A cysteine, the only one in the chain, sits in a glycine-rich loop of BolA-like protein 3, near a stretch of β-sheet and a neighbouring helix. That protein is the target here, and the binder is a 119-residue nanobody.

Target: MFASQTEGELKVTQVLKEKFPRATAIKVTDISGGCGAMYEIKIESEEFKEKRTVQQHQMVNQALKEEIKGMHGLRIFTSVPKH

Starting nanobody: QVQLVESGGGLVQAGGSLRLSCAASGITGGLYYMGWYRQAPGKERELVAGINYYGGSTYYADSVKGRFTISRDNAKNTVYLQMNSLKPEDTAVYYCAALLEEDLSTLYWGQGTQVTVSS

Every structure and binding outcome below is predicted, and none is measured. Numbering runs sequentially along each chain, with no antibody scheme. Each step modifies the current lead, initially the starting nanobody, for which no reliable docked arrangement emerges.

Step 1 is Y32N in CDR1, which is predicted to destabilize the complex. A large aromatic ring gives way to a small amide, but neither version docks convincingly, so there are no contacts to explain the drop.

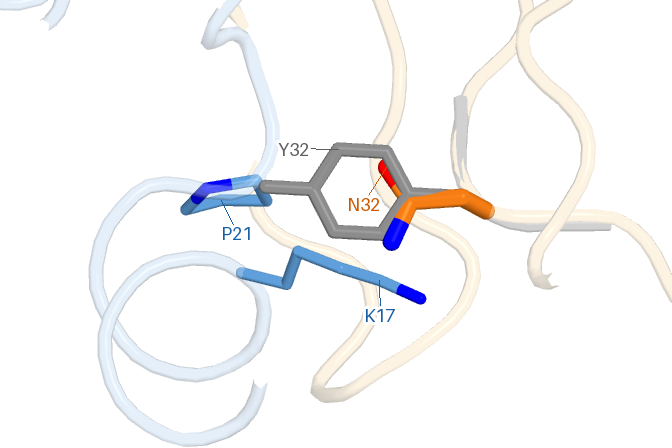
Y32N near target K17 and P21, with the old binder laid onto the new pose, the old side chain gray, the new one orange and target residues blue. Only one of the repeated predictions is pictured each time, with dashes for its possible hydrogen bonds; some don't hold up in repeat predictions, and the text doesn't count them.

In step 2, the Y59N variant shows reduced predicted binding. This is the same ring-to-amide exchange, now in CDR2, and the binder's placement remains uncertain.

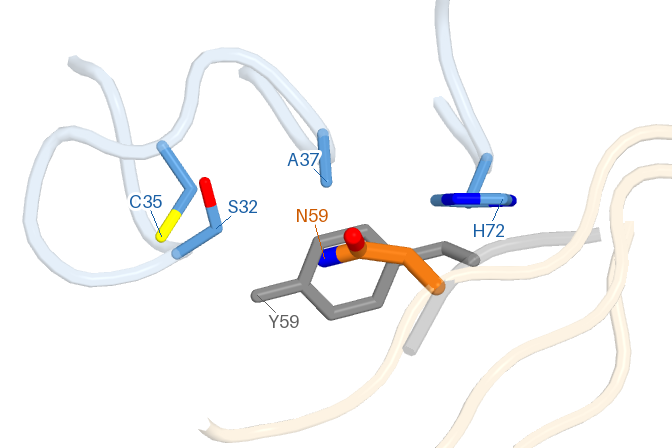
Y59N with target S32, C35, A37 and H72.

It would seem that step 3, Y33M, leaves predicted affinity lower. Methionine keeps this CDR1 position hydrophobic while giving up the flat ring and hydroxyl. With no settled pose, I can't say which loss matters.

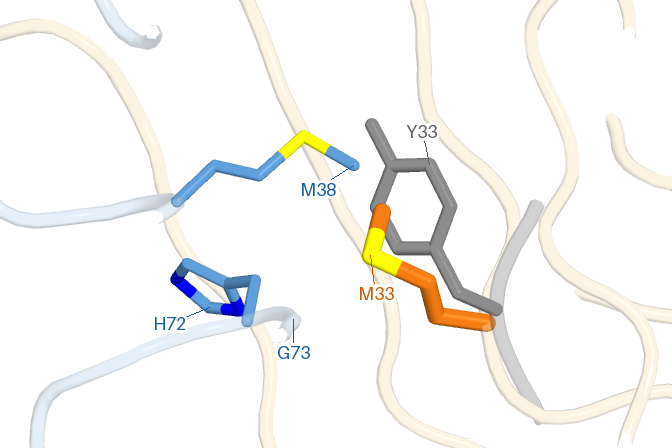
Y33M with target M38, H72 and G73.

Step 4, L99R, gives a less stable complex in the prediction. It puts a long, positively charged side chain in place of a CDR3 leucine, and no dependable interface appears.

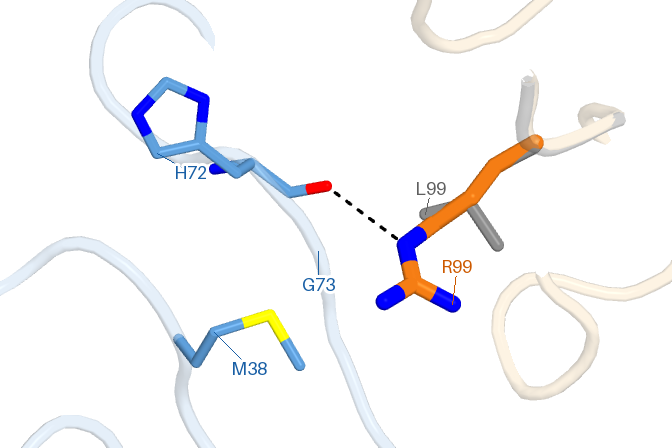
L99R near target M38, H72 and G73, with the old binder laid onto the new pose.

The Y54D+L107I variant of step 5 is expected to bind less well. CDR2 trades a ring for a negative charge while CDR3 swaps leucine for its isomer. Docking stays unresolved, and the two effects can't be separated.

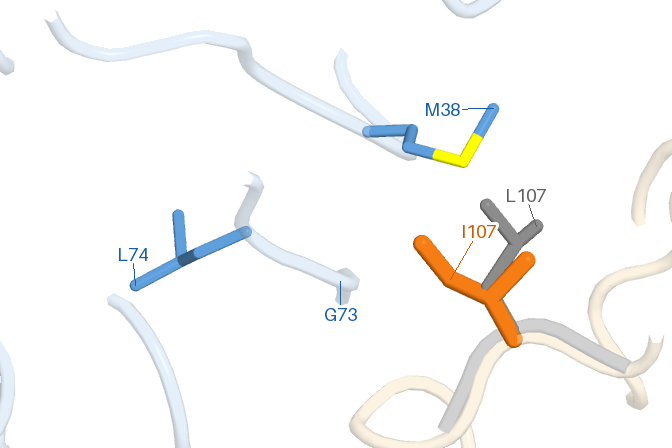
L107I near target M38, G73 and L74, with the old binder laid onto the new pose.

Step 6, L99D+D103E, appears to lower the computed affinity. One CDR3 substitution adds an acid and the other lengthens an existing one, again without a trustworthy pose to interpret.

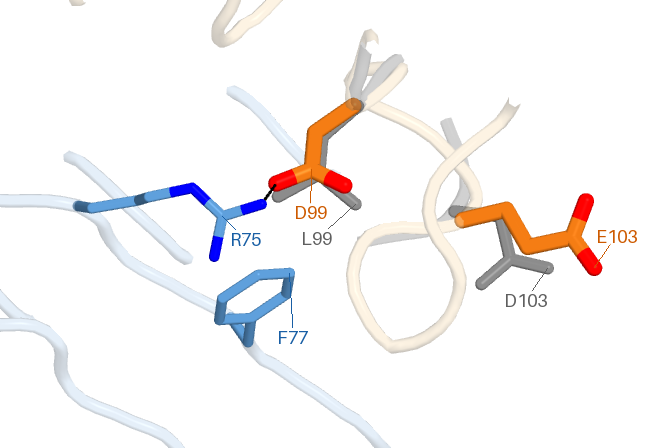
L99D+D103E near target R75 and F77, with the old binder laid onto the new pose.

G50R, in step 7, is predicted to weaken the complex. Arginine brings bulk and charge to the base of CDR2, where there was no side chain, though the uncertain model can't show whether it crowds anything.

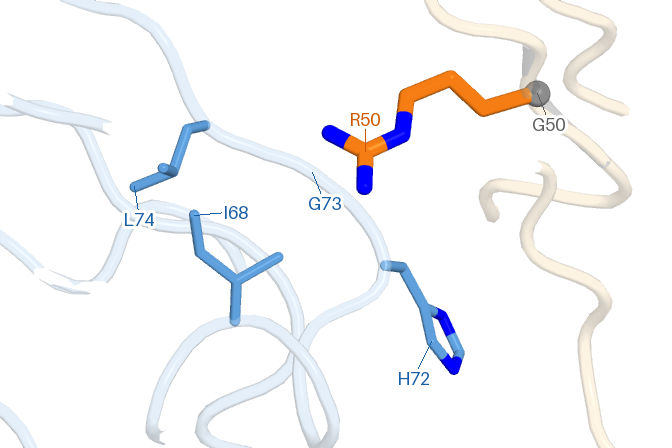
G50R near target I68, H72, G73 and L74, with the old binder laid onto the new pose.

In step 8, L104I+L107V shows poorer modelled binding. Both CDR3 leucines become β-branched, which restricts the backbone more, but no reliable contacts link that to the result.

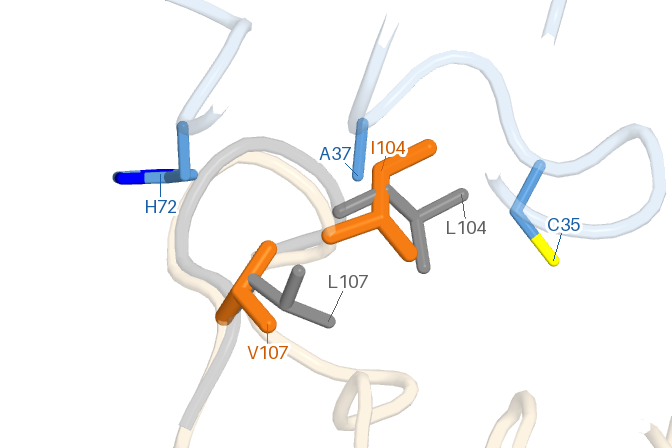
L104I+L107V near target C35, A37 and H72, with the old binder laid onto the new pose.

Step 9, N52V, seems to leave predicted affinity lower. Valine removes a hydrogen-bonding amide from CDR2, and the binder is still not firmly placed. The starting sequence remains the current lead.

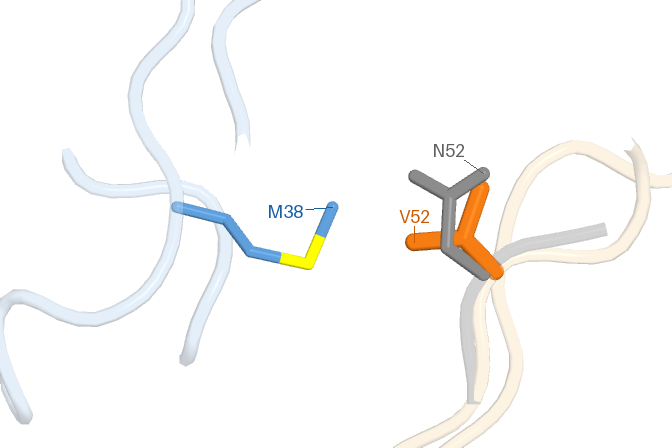
N52V near target M38, with the old binder laid onto the new pose.

Step 10, Y59W+L99I, is predicted to stabilize the complex. There is now a credible pose, with binder W59 against target A37 and binder I99 against target M38, where the cysteine loop runs into a strand. A broad indole and a compact aliphatic group plausibly suit these nonpolar side chains. The substitutions arrive together, so neither gets individual credit, and both go into the current lead.

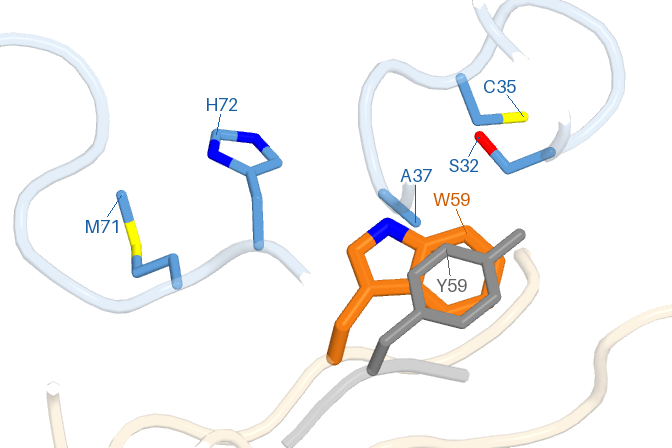
Y59W with target S32, C35, A37, M71 and H72.

In step 11, the L104Q variant shows greatly improved predicted binding. The CDR3 leucine already lies between the target's helix and sheet, touching H57, N61 and I76, with its backbone hydrogen-bonded to H57 and to the backbone of I76. Glutamine keeps those bonds and the I76 packing. It gives up the packing against H57 and N61, but hydrogen-bonds to N61 and to the backbone of target L74.

The likely lesson is that a spot that accepts leucine can still hold polar groups that an amide serves better. Binder Y32 also shifts, losing its hydrogen bond and packing with target N61 and settling against G73. Q104 is carried forward.

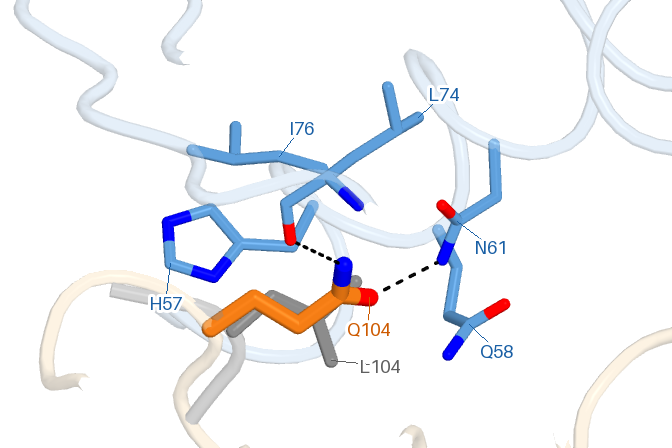
L104Q with target H57, Q58, N61, L74 and I76.

It would seem that E101Y, in step 12, leaves predicted affinity higher. The CDR3 glutamate only grazes V54 and Q58 on the target helix, whereas tyrosine rests properly against both. A ring can cover a valine and the methylenes of a glutamine better than a water-loving carboxylate can, which probably accounts for the gain. Y101 joins the current lead.

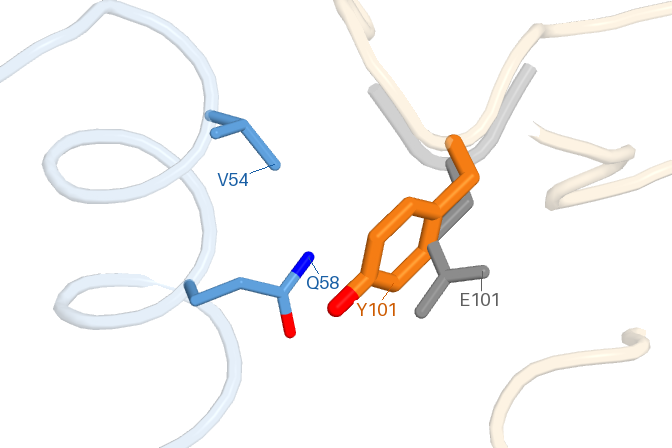
E101Y with target V54 and Q58.

Step 13, I99F, is predicted to destabilize the complex severely. In the current lead, I99 only brushes target M38, L74 and R75, while phenylalanine presses against M38 and R75. Binder Y32 exchanges its packing on L74 for a hydrogen bond to that residue's backbone, and binder Y33 and L47 pick up a hydrogen bond and a packing contact, respectively, with target H72.

Those added contacts don't explain the loss. My guess is that the ring is too bulky and nudges the interface out of its better fit. I99 stays.

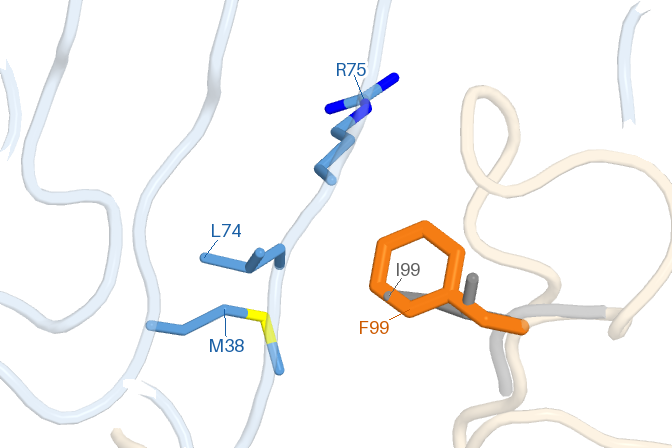
I99F with target M38, L74 and R75.

The Q104V variant of step 14 shows sharply reduced predicted binding, and it no longer docks reliably. Valine can't make glutamine's side-chain hydrogen bonds to target N61 and L74. Leucine lacks them too yet does support a pose, so valine's shorter reach or β-branching may also disturb the I76 packing and the nearby backbone bonds. Q104 is retained.

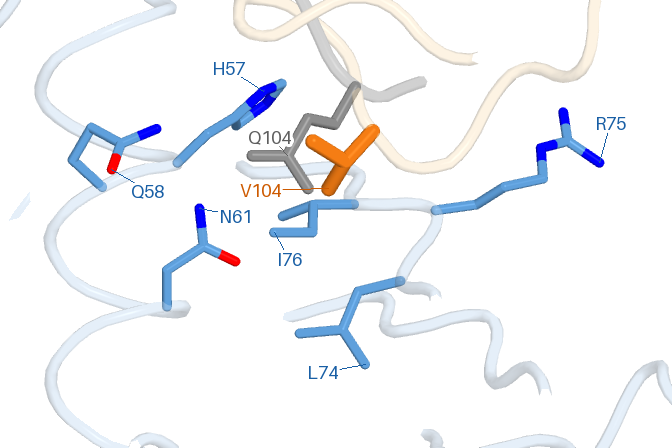
Q104V near target H57, Q58, N61, L74, R75 and I76, with the variant laid onto the earlier design's pose.

Step 15, Y33R, appears to leave computed affinity far lower. The tyrosine lies against target M38 and M71, and with arginine the pose becomes uncertain. Methionines pair well with aromatic rings and offer nothing to balance a charge. Since Y33M also fares worse in the starting background, the ring itself probably matters. The current lead keeps Y33.

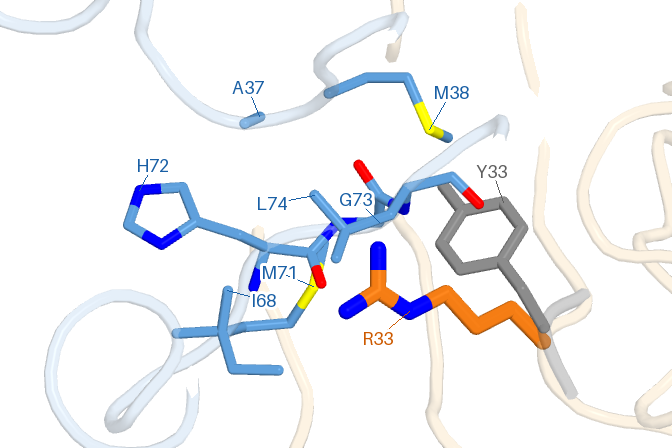
Y33R near target A37, M38, I68, M71, H72, G73 and L74, with the variant laid onto the earlier design's pose.

Step 16, Y54I, leaves the predicted stability of the complex about unchanged. The CDR2 tyrosine touches target N61 and I68, while isoleucine holds no lasting contact, and binder Y32 gains a hydrogen bond to the L74 backbone. Either the tyrosine's packing is worth little or the new bond makes up for it. The current lead keeps Y54.

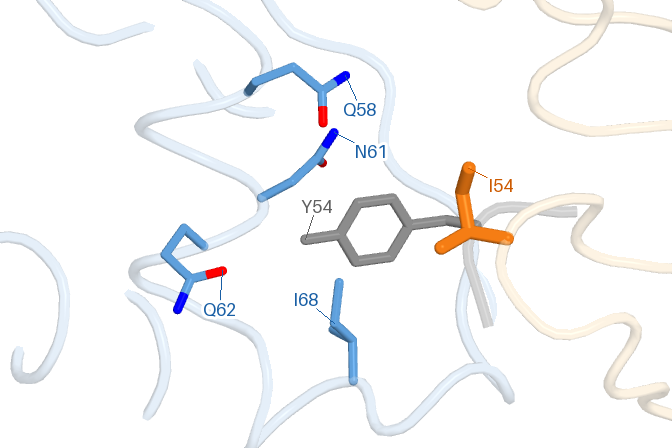
Y54I with target Q58, N61, Q62 and I68.

The best design overall is Y59W+L99I+E101Y+L104Q. It has a confidently modelled interface and is predicted to bind far better than the starting nanobody.

Final nanobody: QVQLVESGGGLVQAGGSLRLSCAASGITGGLYYMGWYRQAPGKERELVAGINYYGGSTWYADSVKGRFTISRDNAKNTVYLQMNSLKPEDTAVYYCAAILYEDQSTLYWGQGTQVTVSS

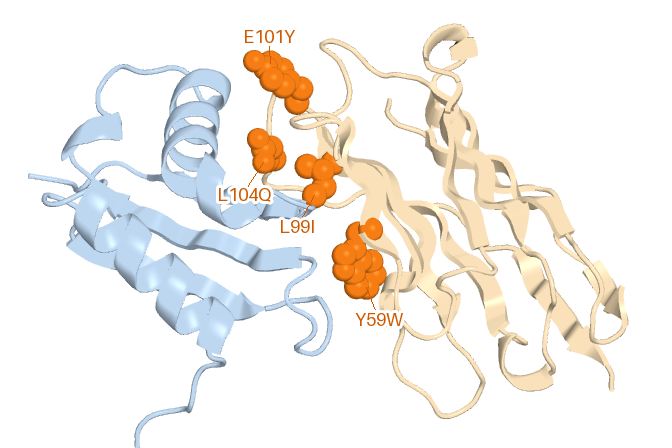
The whole final complex, with the target pale blue, the binder pale orange and side chains that differ from the start as orange spheres.

For this target, the predictions favor a CDR3 that lies along the strand edge, with glutamine at binder position 104 hydrogen-bonding to target N61 and the L74 backbone while its main chain engages H57 and I76. On either side, binder D103 rests on target T53, and binder S105 meets R75 and F77, though neither is tested alone.

Around that polar anchor, the models favor aromatics on nonpolar surface: binder Y101 over target V54 and Q58, and binder Y33 against M38 and M71. Binder W59, over A37 and M71, is supported only together with the modestly sized I99. Binder Y32 covers target G73 and L74, and binder N52 touches M71 and hydrogen-bonds to the H72 backbone, while position 54 tolerates isoleucine as well as tyrosine.

The predictions argue most strongly against a short hydrophobe at 104, a positive charge at 33 and a bulky ring at 99, even when that ring appears to add contacts.